# Antibody variants against a ChrR-like cupin domain-containing protein

Target, a ChrR-like cupin domain-containing protein from Bacillales: MKQQHFISKIGDRQWKKGVFHNSEYQPLWKERTEKSRTEAFIVKLNPGGFIPVHNHPGREYAYVLEGRMLAGGEPMEQGDFLTAGPGELHDIRTDTGVIFFIVIEEPIEIVEDSDD

Starting antibody Fv, with VH and VL each numbered sequentially: VH: EVQLVQSGAEVKKPGSSVKVSCKASGYTSNLGIISWVRQAPGQGLEWMGVIFALRGNTNYAQKFQGRVTITADESTSTAYMELSSLRSEDTAVYYCARLSYSFNIWIEYWGQGTLVTVSS VL: NFMLTQPHSVSESPGKTVTISCTRSSGSDRLANIQWYQQRPGSAPTTVIYEDDERPSGVPDRFSGSIDSSSNSASLTISGLKTEDEADYYCQSYDFSLRDLVFGGGTKLTVL

Predicted starting complex, target first:
């Protein structure tokens, strides 16, 4: 397999509907090897959007591109950065909407599958 | 790579119960999120329910409410599906499945299936 | 739950292309969150498409998925058909309100 850098151009992407309340996402890149399951996304939570409490079996890295959100009740705005790892549970909520870039080293683990 | 290994085939009488096991092995020993899906002879796939093994919460398909119980034992990396008050219509192959649950929900790994036959 | 309708069977010759449809029953939401599973006779299903159009590792690129936003339907397309593609194919979506998985009725693909 040839190894080359990868570029995902904004014009080639479309929003996919997410399963979380008022969520949409754009896959950027997915690594599928025996030693890595790293994935990168752009995520949009429309007003009232919500990701339930989840665990981070691999470390996640998130950067707010637009708007604002609460991560485990703590506010984040444009330009803010978040990282979370194993045992560091949180939910994500937005009243007014948010768009963020995220990398996860392993799929997240939903602890409770919905409940506000 | 994850493997899901299920318990062997069972023959049951109407009115009894069956408990099928599903053991996860491979790179990670945690169960994660386990769903159960059945398939009657010559029929399609039918979702039964899911367990989020970390805290043990479940969600069951409406058709199986009151008859199905899904449990997990993280110490043995084993999930269980118990179906009670068996009828002949419950004859099926029962699959466990490990979900990938992120911005979409899909079955990443399937168990080999367990045939449960309900006959008098 | 909403329902996912698939044709009962389709057939096509080796080397050709087949498309299997998956149509959501009417409702206010557009069809989204589509997966496709292949089940060969006597075997457990395997995932061939997830997240509408993504292929798991090891699935050949002659398998492709799409959603038609205007017709509330999804399609699995298999090009360059091989005899080993003869199988049952199921689409699956997620019912957000009931938080459960919904499977289509399945399509038997015969490769003649």
């Amino acid at each position: 397999m040839k190894q080359q850098h990868f570029i995902s151009k904004i014009g080639d992407r479309q929003w996919k509907k997410g399963v979380f309340h008022n969520s949409e996402y754009q896959p950027l890149w997915k690594e599928r090897t025996e030693k890595s399951r790293t994935e990168a996304f752009i995520v949009k939570l429309n007003p009232g959007g919500f990701i339930p409490v989840h665990n981070h079996p691999g470390r996640e890295y998130a950067y707010v591109l637009e708007g604002r959100m609460l991560a485990g009740g703590e506010p984040m705005e444009q330009g803010d950065f978040l990282t979370a790892g194993p045992g560091e549970l949180h939910d994500i909520r937005t009243d007014t909407g948010v768009i963020f870039f995220i990398v996860i080293e392993e799929p997240i683990e939903i602890v409770e599958d919905s409940d506000d | 790579e994850v493997q899901l290994v299920q318990s062997g085939a069972e023959v049951k009488k109407p009115g009894s119960s069956v408990k099928v096991s599903c053991k996860a092995s491979g790179y990670t020993s945690n169960l994660g999120i386990i769903s159960w899906v059945r398939q009657a002879p010559g029929q399609g796939l039918e979702w039964m329910g899911v367990i989020f093994a970390l805290r043990g919460n479940t969600n069951y398909a409406q058709k199986f409410q009151g008859r199905v119980t899904i449990t997990a034992d993280e110490s043995t990396s084993t999930a269980y599906m118990e179906l009670s008050s068996l009828r002949s219509e419950d004859t099926a192959v029962y699959y466990c499945a490990r979900l990938s649950y992120s911005f979409n929900i899909w079955i990443e790994y399937w168990g080999q299936g367990t045939l449960v036959t309900v006959s008098s | 739950n909403f329902m996912l309708t698939q044709p009962h069977s389709v057939s096509e010759s080796p080397g050709k292309t087949v498309t299997i449809s998956c149509t959501r029953s009417s409702g206010s939401d557009r069809l989204a969150n589509i997966q496709w599973y292949q089940q060969r006779p006597g075997s457990a299903p395997t995932t061939v498409i997830y997240e509408d159009d993504e292929r798991p590792s090891g699935v050949p690129d002659r398998f492709s998925g799409s959603i038609d936003s205007s017709s509330n339907s999804a399609s699995l397309t298999i090009s360059g058909l091989k005899t080993e593609d003869e199988a049952d194919y199921y689409c699956q979506s997620y019912d957000f309100s009931l938080r459960d998985l919904v499977f289509g009725g399945g399509t038997k693909l015969t490769v003649l």

All structures and binding changes described here were computed, not measured.

1. VH N57L/VL N33T was predicted to impair binding, so the starting design remained the parent sequence. VL N33 had hydrogen-bonded to the backbone of target K17, whereas threonine rested against target K16 and Y25. The hydrogen bond from VL E51 to target Y25 also disappeared. VH position 57 only grazed the target with either side chain. The lost hydrogen bonds may explain the decline, but neither substitution was tested alone.

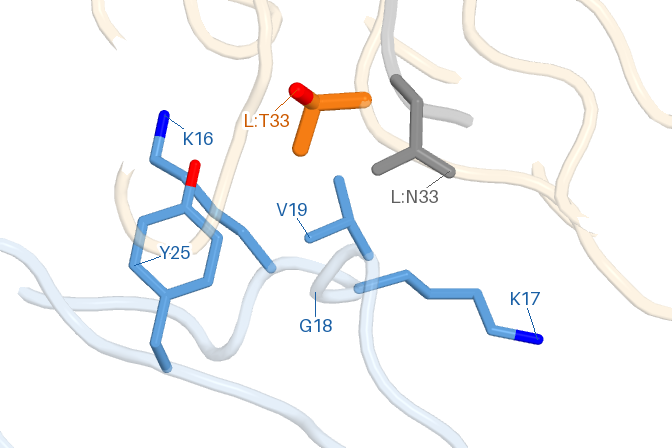
VL N33T near target K16, K17, V19 and Y25, with the old side chain in gray, the new one in orange and target residues in blue. The close-ups each come from a single predicted structure, whose polar contacts are dashed; only those that persist from model to model count as bonds in the text.

2. VH F103Y left predicted affinity about the same and was not kept. In CDR-H3, F103 made a backbone hydrogen bond with target V19 and nestled against target F20, Y25 and V43. Tyrosine preserved all of this and also reached target F41. This largely hydrophobic patch seemed to accept either aromatic ring, with no net benefit from the hydroxyl.

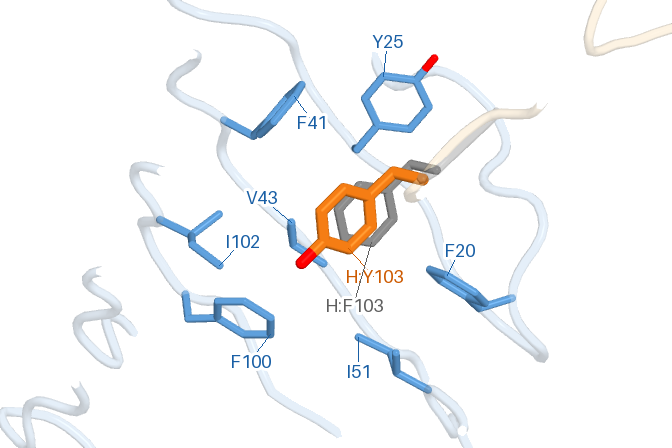
VH F103Y among target F20, Y25, F41 and V43.

3. With VH S102T/VL N33P, predicted affinity increased, and both substitutions entered the parent sequence. In CDR-H3, serine had only brushed target V19 and F20, while threonine, with its extra methyl group, met target F41 and P107. In CDR-L1, proline gave up the hydrogen bond to the target K17 backbone and lay against target Y25. Nearby, VL E51 gained contact with target K16 and P27 but lost its salt bridge to K30. A better nonpolar fit is a plausible reason for the gain, though the credit cannot be divided between the two sites.

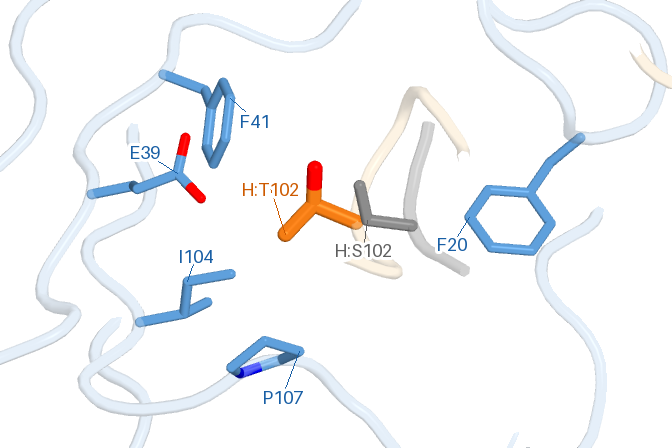
VH S102T beside target F20, F41, I104 and P107.

4. Predicted affinity decreased with VH F52N, and phenylalanine stayed. Its ring in CDR-H2 had leaned on target E109 and I110. Asparagine replaced those contacts with a hydrogen bond to the I110 backbone. A polar amide must shed water to sit beside a hydrophobic residue, and the new bond may not have repaid that cost.

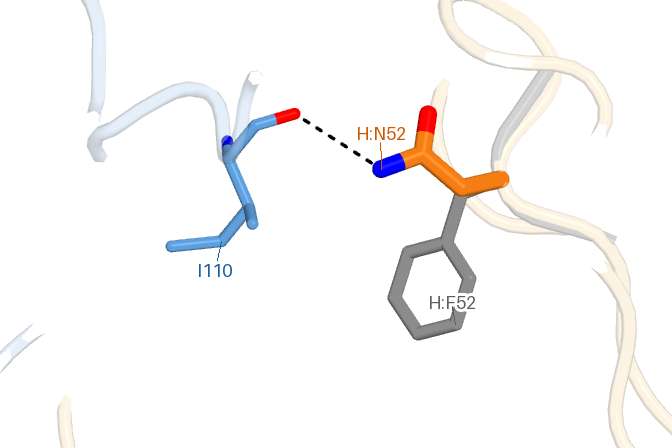
VH F52N next to target I110, with the old binder laid onto the new pose.

5. VL P33E was predicted to impair binding and was set aside. Glutamate kept proline's contact with target Y25, hydrogen-bonded to it and formed a salt bridge with target K16. However, VL E51 lost its own hydrogen bond to Y25 and its close fit against K16. The two glutamates may have competed for the same partners, or CDR-L1 may have missed the rigidity of proline.

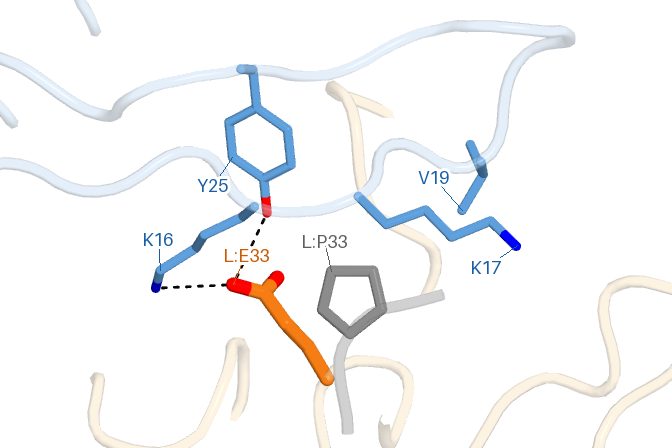
VL P33E near target K16, K17, V19 and Y25.

6. VH E108W/VL D53Y sharply decreased predicted affinity, leaving the parent sequence unchanged. VH E108 in CDR-H3 had formed salt bridges with target K30 and R37, and VL D53 in CDR-L2 had paired with target K16. Tryptophan found no stable partner, and tyrosine only skimmed K16. These basic target residues appeared to favor acidic partners over aromatic bulk, although each substitution's share of the loss is unknown.

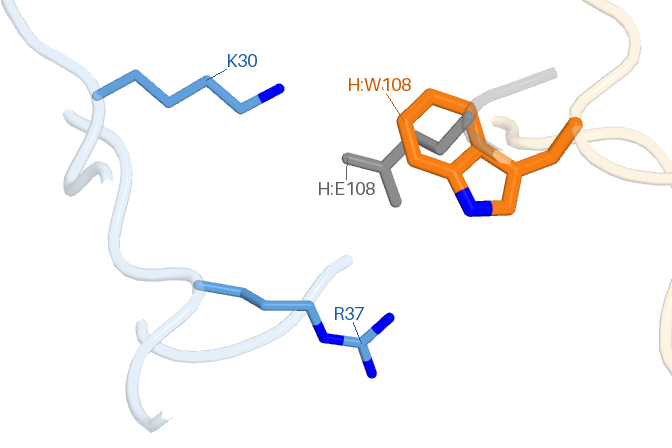
VH E108W with target K30 and R37.

7. The candidate VH L54V/VL D52R was predicted to impair binding severely and was dropped. In the parent sequence, VH L54 in CDR-H2 touched target P57, and VL D52 in CDR-L2 lay at the edge of contact with target K16. The candidate could not be placed reliably on the target, so its contacts offer no explanation. Repulsion between the arginine and K16 is only a possibility.

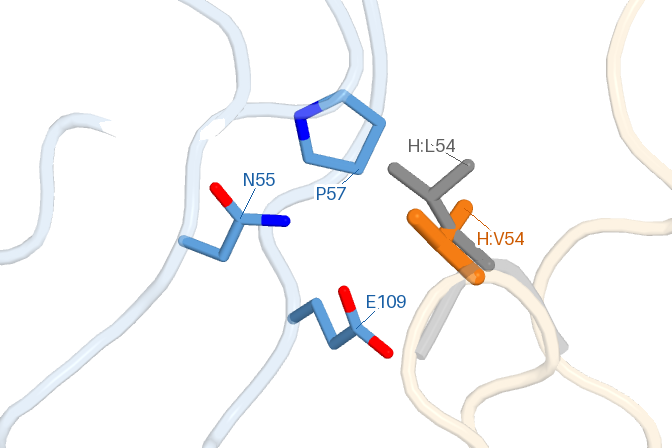
VH L54V near target N55, P57 and E109, with the variant laid onto the earlier design's pose.

8. Predicted binding was essentially unchanged by VH Y27W, and tyrosine was retained. This CDR-H1 residue had rested against target E34 and K35, whereas tryptophan made no lasting contact. Losing that interaction at no evident cost suggests that it contributed little.

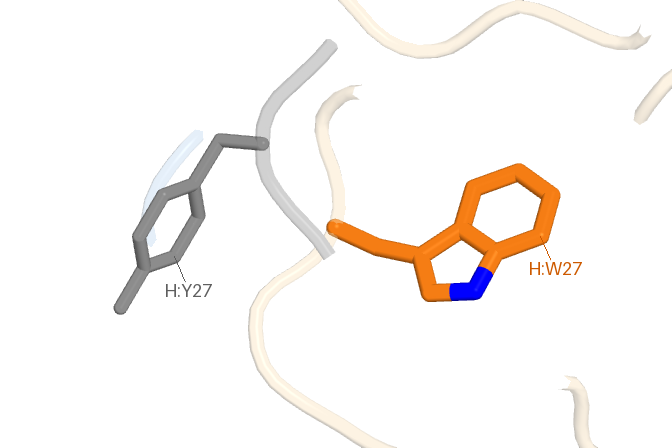
VH Y27W, with the old binder laid onto the new pose and no target residue close enough to draw.

9. VL F96T was predicted to improve binding and was carried forward. In CDR-L3, phenylalanine had contacted target V19 and F20, and the smaller threonine kept only V19. Elsewhere, VL R30 gained a backbone hydrogen bond with target K17, and VH F52 reached target D113. Removing the bulky ring may have let other loops settle more favorably, since the local contacts alone do not explain the gain.

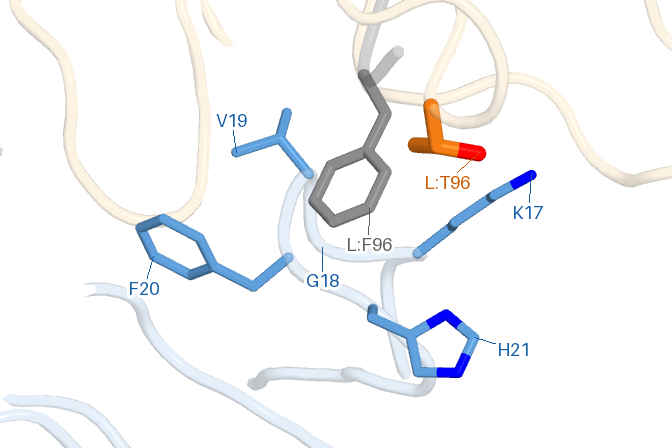
VL F96T along target K17, G18, V19, F20 and H21.

10. The framework substitution VL Y50T decreased predicted affinity and was not adopted. Tyrosine had lain against target K30, which the shorter threonine scarcely reached. An aromatic ring offers a broad surface for the hydrocarbon part of a lysine side chain. New polar contacts from VL E51 and D53 to target K16 apparently did not make up for its removal.

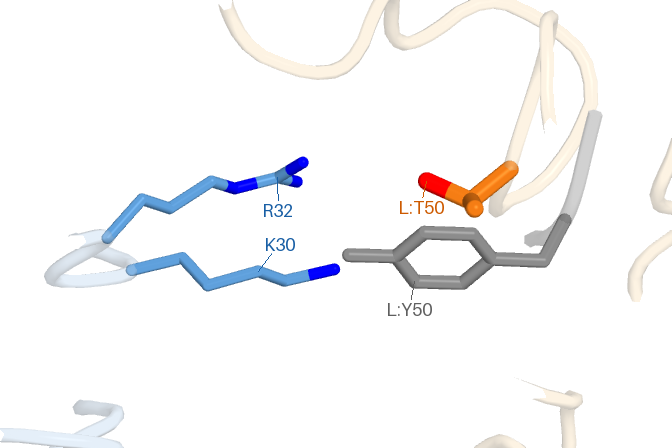
VL Y50T beside target K30 and R32.

11. VH F52V made little difference to predicted affinity, so the parent sequence stood. Phenylalanine had spanned target I110, V111 and D113, while valine made only glancing contact with I110. Together with the decline seen for asparagine in candidate 4, this suggests that nonpolar character mattered more here than the ring itself.

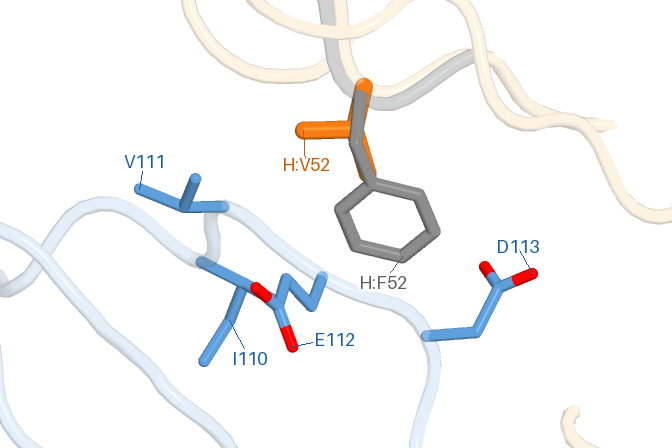
VH F52V alongside target I110, V111, E112 and D113.

12. A large decrease in predicted affinity followed VH F103I, which was discarded. Isoleucine kept the backbone hydrogen bond with target V19 and the contacts with target F20, Y25 and V43, but no longer reached F41 or I51. Because tyrosine had been tolerated, the pocket probably needed the length and flat face of an aromatic ring as well as hydrophobicity.

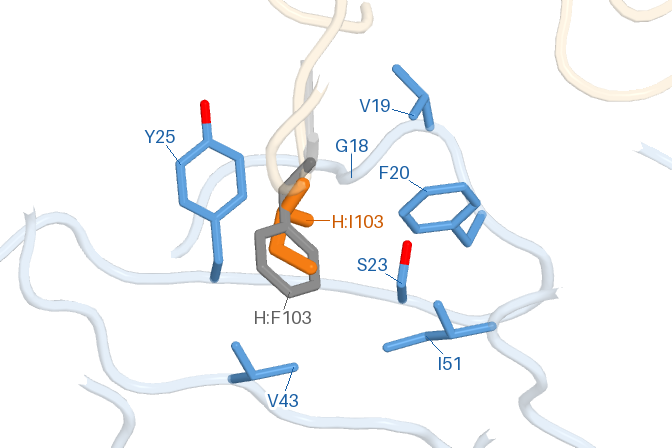
VH F103I among target V19, F20, Y25, V43 and I51.

13. VH S100Y increased predicted affinity and joined the parent sequence. Serine in CDR-H3 had hardly reached target P107. Tyrosine lay against both P107 and target R37 and hydrogen-bonded to target E39, so it probably filled unused space while satisfying a polar partner. Further contacts appeared between VH I33 and target E109, VH N59 and target D113, and VH T102 and target F41.

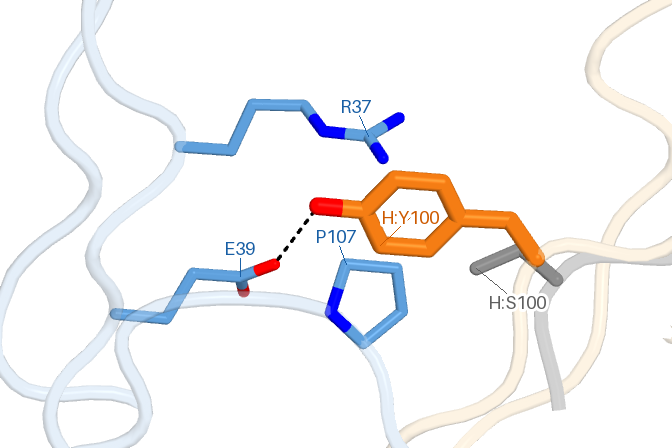
VH S100Y with target R37, E39 and P107.

14. VL E51P was predicted to impair binding greatly, and glutamate was kept. Although close to the like-charged target E39, this CDR-L2 residue had contacted target K16, hydrogen-bonded to Y25 and formed a salt bridge with K30. Proline retained only a faint contact with Y25. The loss of these polar interactions is the likely cause, perhaps compounded by proline's constraint on the backbone.

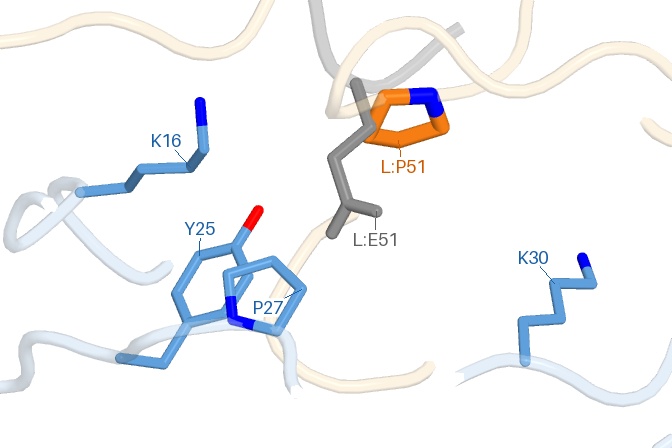
VL E51P near target K16, Y25, P27 and K30.

15. With VH F103A, predicted affinity decreased steeply, and the parent sequence was retained. The backbone hydrogen bond with target V19 survived, as did contact with Y25, but a methyl group could not reach target F20, F41, V43 or I102. As with isoleucine, the backbone bond appeared insufficient without a ring to fill the pocket.

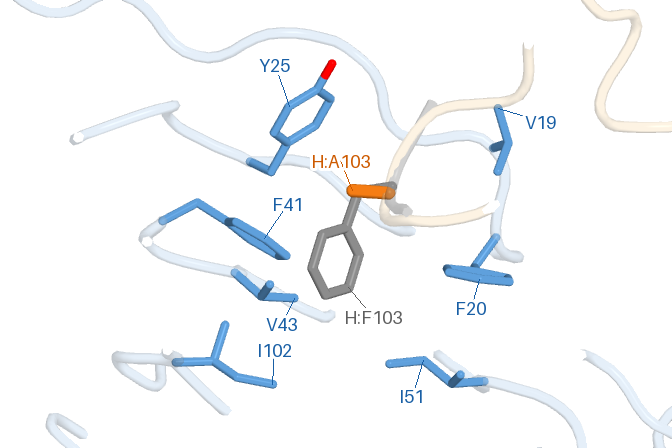
VH F103A among target V19, F20, Y25, F41, V43 and I102.

16. VL D52L was predicted to impair binding and went no further. In the current parent sequence, aspartate formed a salt bridge with target K16. Leucine still touched the lysine but could not pair with its charge, and the hydrogen bonds from VH N59 to target D113 and from VL R30 to target K17 were lost. This single substitution suggests that a negative charge was useful beside K16.

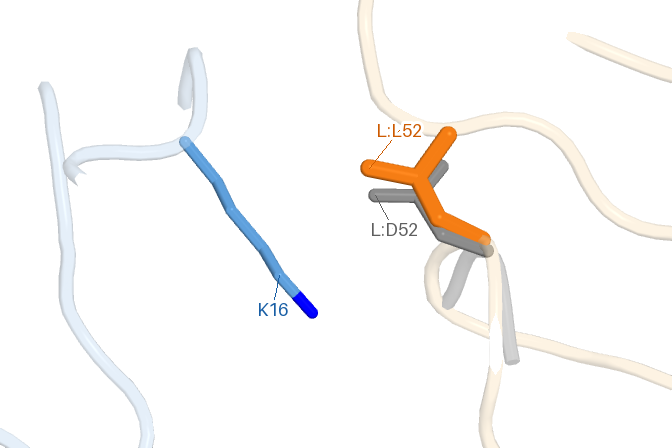
VL D52L next to target K16.

17. Predicted affinity fell markedly with VH Y100E/VL D52E, and neither substitution was kept. VL E52 preserved the salt bridge with target K16. VH E100 formed salt bridges with target R32 and R37, but gave up tyrosine's fit against R37 and P107 and put a negative charge beside target E39, formerly a hydrogen-bond partner. These contacts make VH position 100 the likelier cause, although the pair does not isolate it.

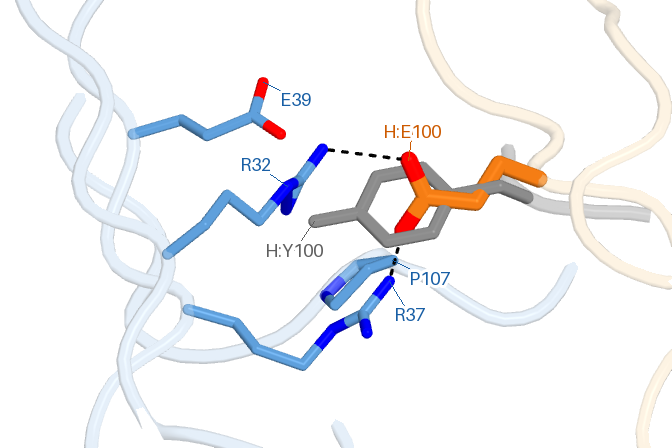
VH Y100E with target R32, R37, E39 and P107.

The best design overall was candidate 13, which carried VH S100Y/S102T and VL N33P/F96T and was predicted to bind far better than the starting antibody.

Its sequence: VH: EVQLVQSGAEVKKPGSSVKVSCKASGYTSNLGIISWVRQAPGQGLEWMGVIFALRGNTNYAQKFQGRVTITADESTSTAYMELSSLRSEDTAVYYCARLYYTFNIWIEYWGQGTLVTVSS VL: NFMLTQPHSVSESPGKTVTISCTRSSGSDRLAPIQWYQQRPGSAPTTVIYEDDERPSGVPDRFSGSIDSSSNSASLTISGLKTEDEADYYCQSYDTSLRDLVFGGGTKLTVL

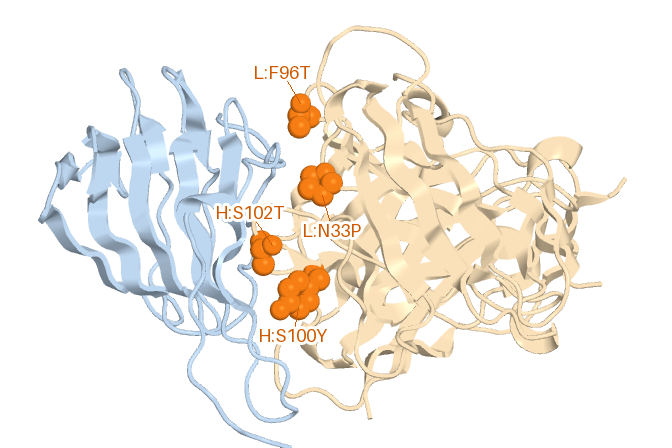
The whole final complex, with the target in pale blue, the binder in pale orange and the side chains that differ from the start as orange spheres.

Against this target, the predictions favor an interface built around CDR-H3. VH 103 needs an aromatic ring, phenylalanine or tyrosine, for the pocket lined by target F20, Y25, F41 and V43. Tyrosine at VH 100 suits the mixed surface of target R37, E39 and P107. VH T102 and VL P33, favored as a pair, add compact contacts with target F41 and Y25, respectively. At VL 96, threonine is preferred to phenylalanine beside target V19.

Around this core, the predictions favor acidic side chains facing the target's basic residues: VL E51 with K30, VL D52 with K16 and, on the evidence of a paired substitution, VH E108 with R37. They also favor keeping VL Y50 against target K30 and a nonpolar residue at VH 52 near target I110. The changes to avoid are replacing the ring at VH 103 with an aliphatic side chain, removing those acids, and adding glutamate at VL 33 or probably VH 100, where new salt bridges came at the expense of existing contacts.